Engineer: The site on our target, the addiction module toxin RelE from Candidatus Pacearchaeota, mixes lysines and arginines with hydrophobic side chains. How does a 93-residue minibinder cover such a surface when burying a charge costs it its surrounding water?

Target: MEIKEAKELLEKYSKEDFEFGKLEKYLLNRIKATKEEVVEDLFSLKNLKFVEKQRVNKELRYALFYVYSKRKGRVYIITIRDRLRVITAYPLGRKTLSKYNKKRFKNLEIQ

Starting binder: SKEELAEIVFEILEKLGEELAKGGEHVPETIMKVVDSVDYLAEKVNDVEIVRKVIRKFLELLEKAGVDPEVIEVISGHFEGILFEYFDESIEQ

Predicted structure:
């Protein structure tokens, strides 16, 4: 999914449109974050670098890949219903982060 | 063998699935153990089909056991992440 398309989709939602469900505490603990930090990430889209669409039981999900530095990133798994539901979140894996960093440096010469 | 490791990991997952079916205060911790077990399997075997098969079988087990759909939803999200991280693949491939 192109990053521009993903941002256009997500820009429709205000901070009040995000919901976390009954496993909110698990999500926040997994990424060592406050709810406010997560909402700011999802609202601002500042560090969103790429998005993967997933189809699970006829429902579209989006994996939102955030990169904050060469060594830190997050993944938010969301779905869009009436509100933007945050399904889960976890630290961006080292293999994925490494691939992104290598591609980014090569793509700086191309982009 | 890769198949023997997958069987051992699945036995662990079955016990964790029983705990998830009970519900309660330990559900978050149990989710972490499930995710860690599958992450370990993916790391140790370089075979997406073995990992995918274990994942699918376990998700089916959770559904049949009547585990809270929201818990299953969270777990499947982590499993997609593991397949992407190690193999650049998805559960449904």
């Amino acid at each position: 999914m192109e990053i521009k398309e993903a941002k256009e989709l997500l820009e429709k939602y205000s901070k009040e449109d995000f919901e976390f469900g009954k496993l909110e505490k698990y999500l926040l603990n997994r990424i060592k974050a406050t709810k406010e930090e997560v909402v700011e990430d999802l609202f601002s889209l500042k560090n969103l670098k790429f998005v993967e669409k997933q189809r699970v039981n006829k429902e579209l999900r989006y994996a939102l890949f955030y990169v904050y530095s060469k060594r830190k990133g997050r993944v938010y798994i969301i779905t869009i219903r009436d509100r933007l539901r945050v399904i889960t979140a976890y630290p961006l894996g080292r293999k994925t982060l490494s691939k992104y960093n290598k591609k980014r440096f090569k793509n700086l010469e191309i982009q | 063998s890769k198949e023997e490791l997958a069987e051992i990991v699945f036995e662990i997952l079955e016990k964790l699935g029983e705990e998830l079916a009970k519900g309660g205060e330990h559900v978050p911790e149990t989710i972490m153990k499930v995710v860690d077990s599958v992450d370990y399997l993916a790391e140790k075997v370089n075979d997406v089909e073995i990992v995918r098969k274990v994942i699918r079988k376990f998700l089916e087990l959770l559904e049949k056991a009547g585990v809270d759909p929201e818990v299953i939803e969270v777990i499947s999200g982590h499993f997609e992440g593991i397949l992407f991280e190690y193999f650049d693949e998805s559960i449904e491939q």

Analyst: It begins with helix 4 along the site and helix 2 beside the target's Tyr26. All structures and binding outcomes here are computed predictions, not measurements.

Engineer: Would the first trial, K57E/G77A, outcompete the starting design?

Analyst: Yes, it is predicted to, and it becomes the working design. In helix 4, Gly77 only grazes the target, whereas Ala77 rests against target Ile77. Its methyl may fill a gap and steady the helix. Position 57, in helix 3, has no lasting contact either way, but this trial cannot separate the mutations.

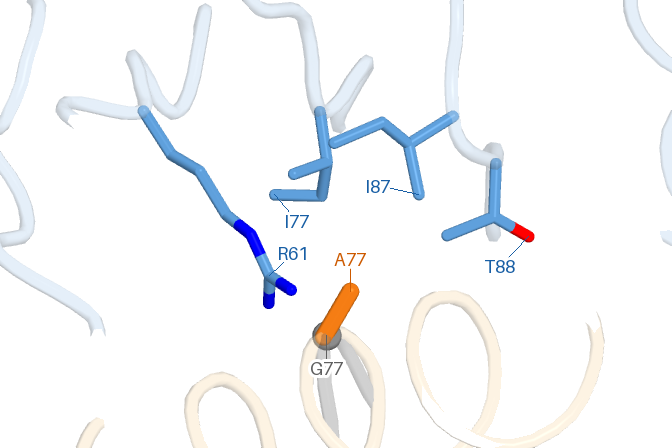
G77A beside target Arg61, Ile77, Ile87 and Thr88, with the old side chain gray, the new orange and target residues blue. The close-ups each come from a single predicted structure, whose polar contacts are dashed; the discussion ignores those that don't recur across predictions.

Engineer: Is Y86H a poorer binder than the working design?

Analyst: No, it is predicted to be equivalent, so Tyr86 stays. Tyrosine lies against target Lys95 and histidine hydrogen-bonds to it, apparently an even trade.

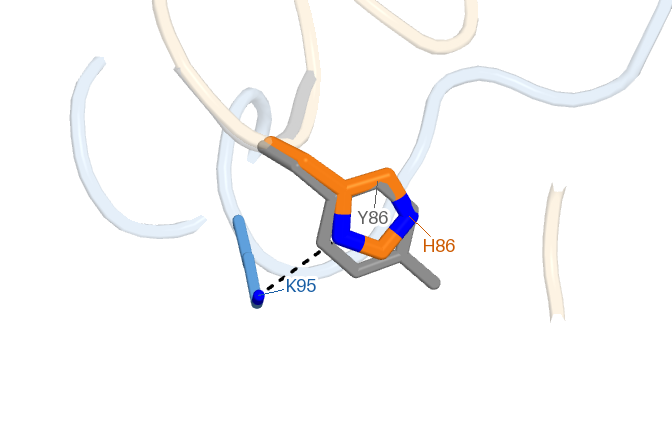
Y86H beside target Lys95.

Engineer: Describe the predicted consequence of E70M/V71I.

Analyst: Decline, a large one. Glu70 forms a salt bridge with target Arg85 and hydrogen-bonds to the backbone of target Lys22. Methionine keeps neither bond, merely touching that lysine. Ile71 also loses valine's faint contact with target Leu23, so either mutation could contribute.

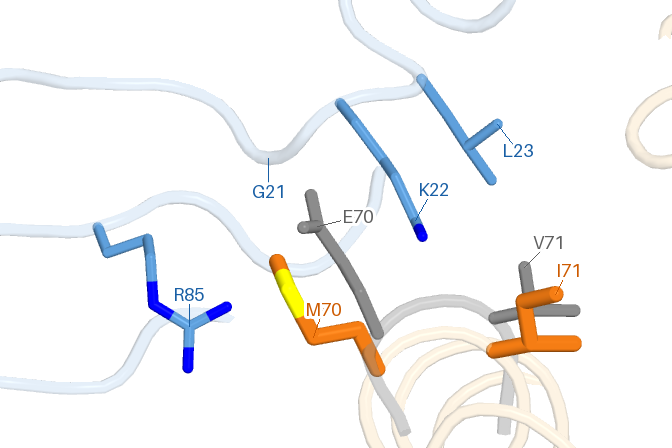
E70M/V71I beside target Gly21, Lys22, Leu23 and Arg85.

Engineer: If we swap in M32H/A77G, does the binder hold on any differently?

Analyst: Yes, its modelled hold is far weaker. His32 in helix 2 meets target Tyr26 and hydrogen-bonds to target Arg30, both of which methionine only brushes here. Gly77, however, gives up the snug fit against target Ile77. The new contacts do not rescue the pair.

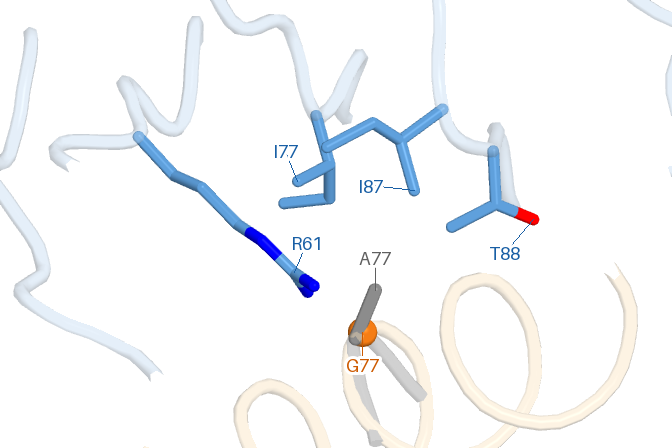
A77G beside target Arg61, Ile77, Ile87 and Thr88.

Engineer: Estimate whether E85L improves, impairs or maintains binding.

Analyst: It is expected to impair it. Glu85 hydrogen-bonds to the backbone of target Arg94, Lys95 and Thr96, and to that threonine's side chain. A carboxylate suits the exposed amides at the start of a helix. Leucine finds contacts with target Tyr90, Leu92 and Tyr100, but probably cannot make up for that cap.

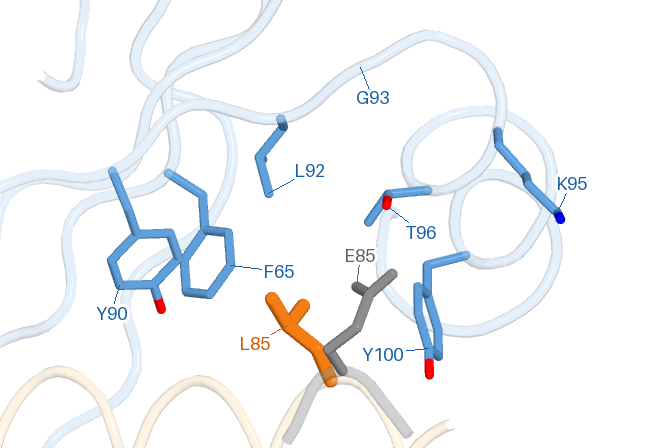
E85L beside target Tyr90, Leu92, Lys95, Thr96 and Tyr100.

Engineer: Rate Y86S as a modification.

Analyst: Very harmful, by prediction. Serine loses contact with target Lys95, and the binder's Glu85 loses its backbone bonds to target Arg94 and Lys95, though it gains one to target Gly93. Since histidine is tolerated, a ring at 86 may help seat the neighbouring acid.

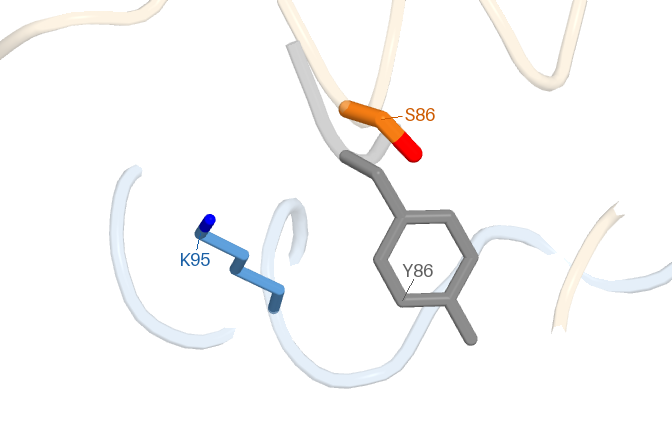
Y86S beside target Lys95.

Engineer: Would D36E outcompete the working design?

Analyst: Plausibly not; the predictions are evenly matched, and Asp36 stays. It only skims target Arg30 from helix 2, and the longer glutamate finds no steady partner.

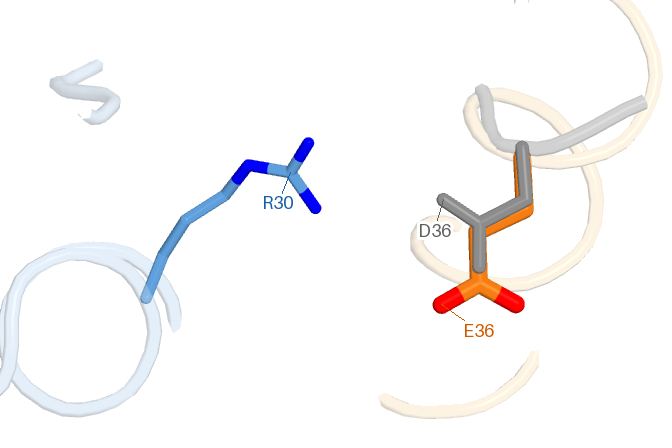
D36E beside target Arg30.

Engineer: Is V74W/A77G a poorer binder?

Analyst: Yes, far poorer in the prediction, which cannot place it reliably on the target. Val74 nestles against target Leu23 and Tyr26, where tryptophan may be too bulky. The Ala77 methyl disappears too, so the cause is uncertain.

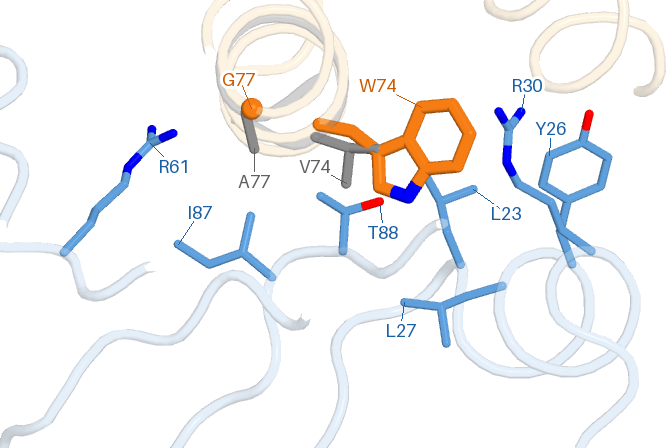
V74W/A77G with target Leu23, Tyr26, Arg30 and Thr88.

Engineer: Give me a verdict on the expected effect of E70V.

Analyst: Decline, and a steep one. Valine still touches target Lys22 but loses the bond to its backbone and the bridge to target Arg85. The binder's Ile31 and Val74 lose packing too. Methionine lacks the same bonds, which suggests that position 70 needs its carboxylate.

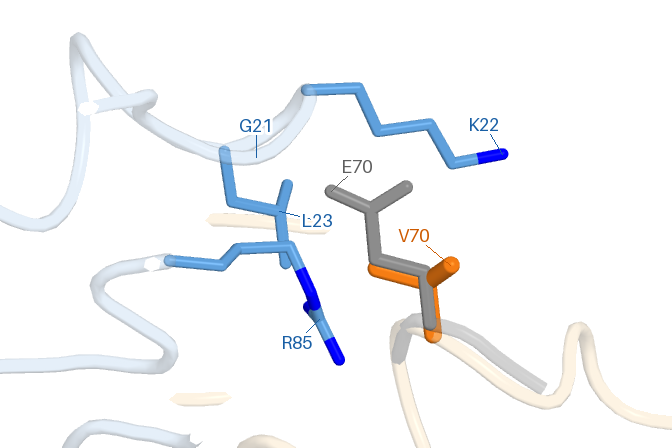
E70V beside target Gly21, Lys22, Leu23 and Arg85.

Engineer: Does H78E change the binder's hold?

Analyst: Yes, it is predicted to hold on better, and Glu78 joins the working design. In helix 4, His78 hydrogen-bonds to target Tyr26 and Thr88 and leans on target Arg30. Glutamate keeps the tyrosine bond and forms a salt bridge with the arginine, a likely source of the gain. The binder's Met32 and Val71 also settle against the target.

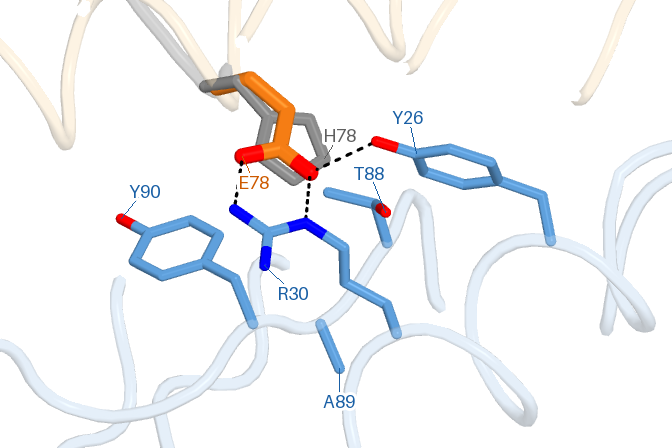
H78E beside target Tyr26, Arg30, Thr88 and Tyr90.

Engineer: What is your estimate for S76Y/E80N/D88E/S90N?

Analyst: It improves predicted binding, and all four are carried forward. Tyr76 trades serine's hydrogen bond to target Arg61 for packing against target Val56, which position 80 relinquishes. That arginine now pairs with the binder's Glu73. In the loop after helix 4, Asp88 has no steady partner, but the longer Glu88 bridges to target Lys99, meets target Phe105 and bonds to the backbone of target Lys106. Asn80 and Asn90 hardly reach the target. No single mutation can take the credit.

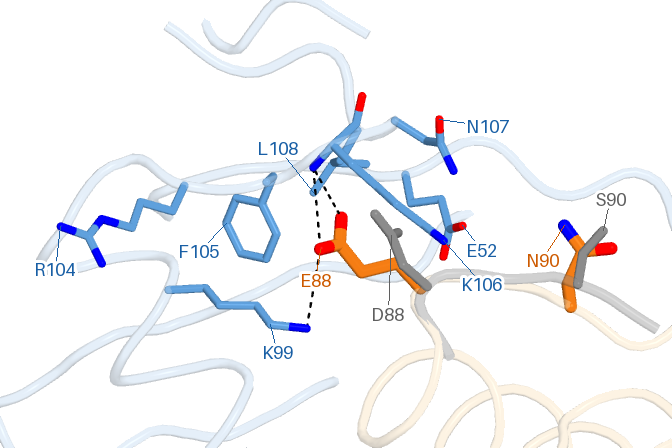
D88E/S90N beside target Glu52, Lys99, Phe105 and Lys106.

Engineer: How would you rate F84R/E92Y?

Analyst: Harmful, as computed. Phe84, late in helix 4, sits among target Glu52, Phe65, Thr96, Phe105 and Leu108. Arginine pairs with the glutamate but loses most of this largely hydrophobic seat. Tyr92, in the tail, also drops Glu92's bond to the backbone of target Asn57.

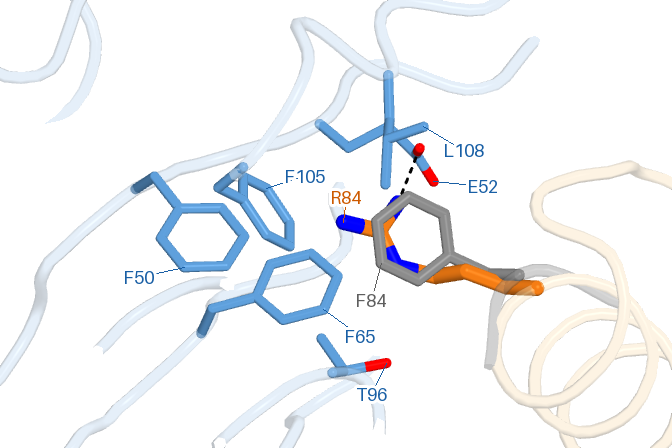
F84R beside target Glu52, Phe65, Phe105 and Leu108.

Engineer: Would E60S/E85D/E88G/E92N outcompete the working design?

Analyst: Plausibly not; they are modelled as about equal, so nothing is adopted. Asp85 keeps most of glutamate's bonds around target Lys95 and Thr96, and position 60 lies off the interface. Gly88 and Asn92 shed their predecessors' bonds, so those may be dispensable, unless another mutation compensates.

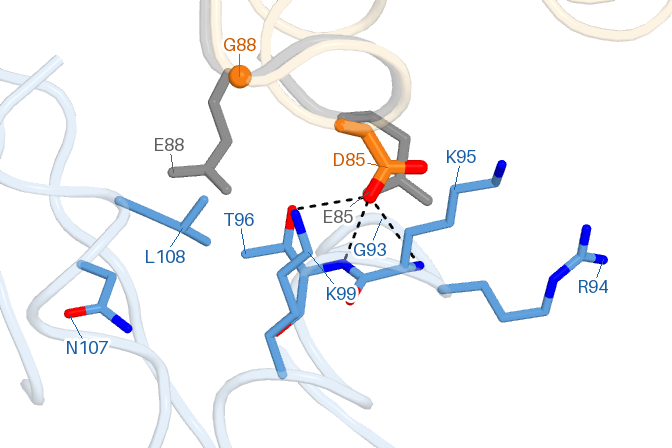
E85D/E88G beside target Gly93, Lys95, Thr96 and Lys99.

Engineer: Is E78D/F84Y/E88L/E92K a poorer binder?

Analyst: Yes, it is predicted to be poorer. Asp78 keeps the bridge to target Arg30 but bonds to target Thr88 instead of Tyr26. Tyr84 retains much of its packing, while Leu88 loses the bridge to target Lys99 and Lys92 the bond to target Asn57. The binder's Met32, Val71 and Val74 lose contacts as well, so the cost may be shared.

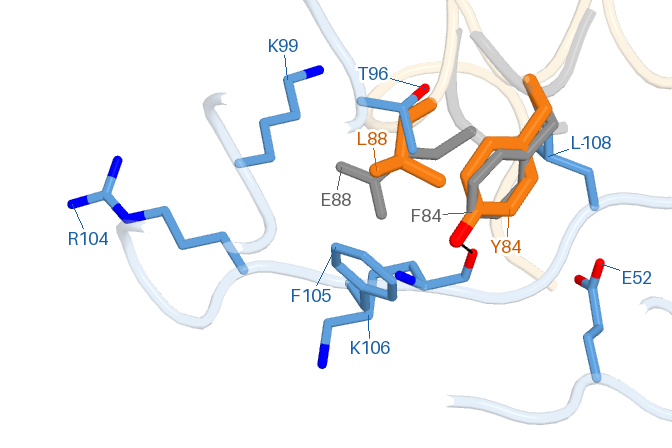
F84Y/E88L beside target Thr96, Lys99, Phe105 and Leu108.

Engineer: What is predicted for A77G alone?

Analyst: Decline. Glycine loses the contact with target Ile77 and only grazes target Thr88 and Tyr90. This isolates the value of the methyl, whether it acts through packing, helix stability or both.

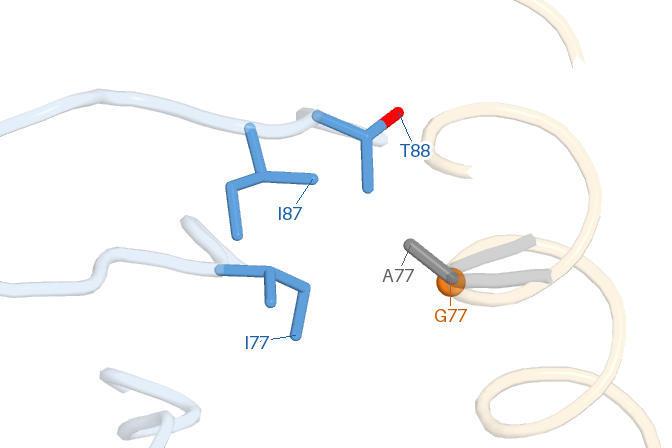
A77G beside target Ile77, Ile87 and Thr88.

Engineer: With M32D/Y76W/E85L/E92T, does the binder hold on differently?

Analyst: Yes, it loses much of its predicted hold. Leu85 again forfeits the bonds at the start of the target helix. Asp32 bonds to target Tyr26 but leaves target Arg30, Thr92 has no partner, and Trp76 still covers target Val56. E85L is unfavourable alone, and the others may add to the damage.

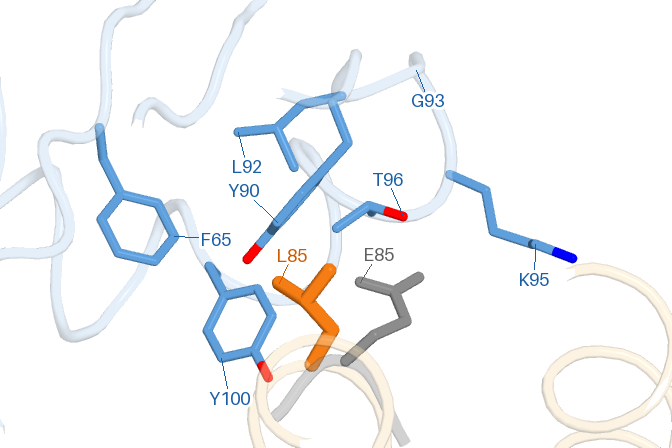
E85L beside target Leu92, Gly93, Lys95, Thr96 and Tyr100.

Engineer: Does F87L improve, impair or maintain binding?

Analyst: It impairs computed binding. At the end of helix 4, the Phe87 backbone bonds to target Lys106. Leucine loses that bond, and the binder's Glu88 parts from target Phe105 and Lys106. Similar losses are tolerated in the variant containing E88G, so the contacts do not fully explain this.

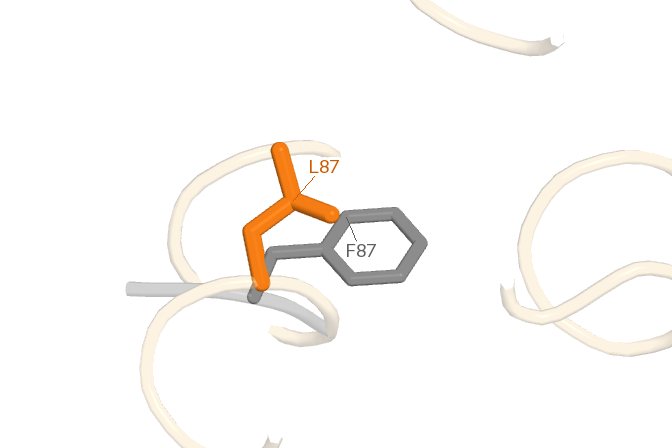
F87L, with no target residue near enough to draw.

Engineer: Rate E92W.

Analyst: Neutral, by prediction, and Glu92 stays. Tryptophan gives up the backbone bond to target Asn57 and gains nothing, suggesting that this bond matters little.

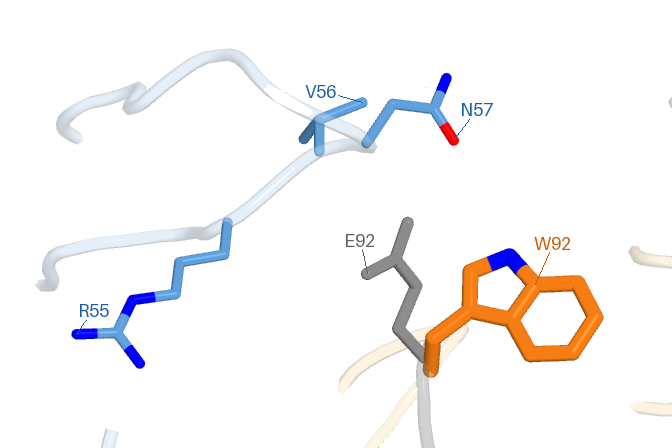
E92W beside target Arg55, Val56 and Asn57.

Engineer: Would D68S/E70R/V74A/E88M outcompete the working design?

Analyst: No, it is expected to lose heavily, and no dependable bound arrangement emerges. The mutations remove the acids that pair with target Lys22, Arg85 and Lys99, and shrink Val74's hydrophobic side chain. Arg70 might also repel target Arg85, but the new contacts are unknown.

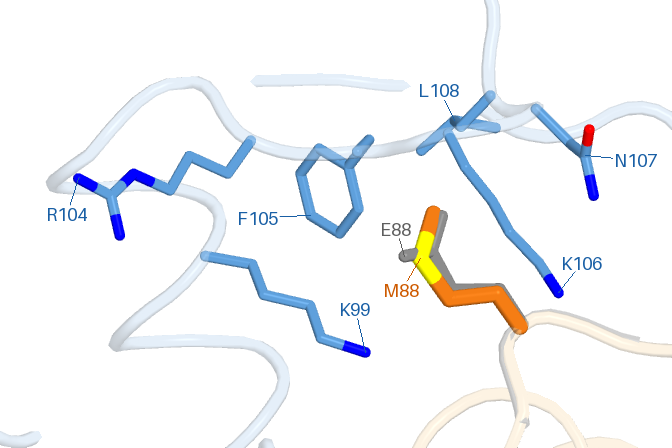
E88M, with the variant laid onto the earlier design's pose, beside target Lys99, Phe105 and Lys106.

Engineer: Which design comes out best overall?

Analyst: The one carrying K57E/S76Y/G77A/H78E/E80N/D88E/S90N. It is predicted to bind far better than the start, with a confidently modelled interface.

Final binder: SKEELAEIVFEILEKLGEELAKGGEHVPETIMKVVDSVDYLAEKVNDVEIVRKVIREFLELLEKAGVDPEVIEVIYAEFNGILFEYFEENIEQ

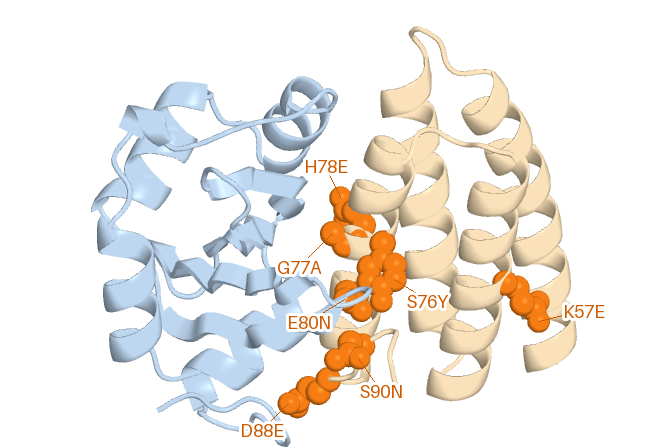
The final complex, with the target pale blue, the binder pale orange and side chains that differ from the start as orange spheres.

Engineer: So what does this target want from a binder?

Analyst: The predictions favour a helix 4 with well-placed acids: Glu70 for target Arg85 and the Lys22 backbone, Glu78 for target Arg30 and Tyr26, and a carboxylate at 85 for the target backbone around Lys95.

They also favour close packing, with Ala77 against target Ile77 and a ring, tyrosine or histidine, at 86. Val74 and Phe84 appear to suit their hydrophobic surroundings, with Met32 supporting from helix 2, though these change only alongside other mutations. The same caution applies to Tyr76 and Glu88. Phenylalanine is preferred to leucine at 87, while positions 36 and 92 look more forgiving.

The changes to avoid are hydrophobic replacements for the acids at 70 and 85, glycine at 77, serine at 86 and, less certainly, great bulk at 74 or a charge at 84.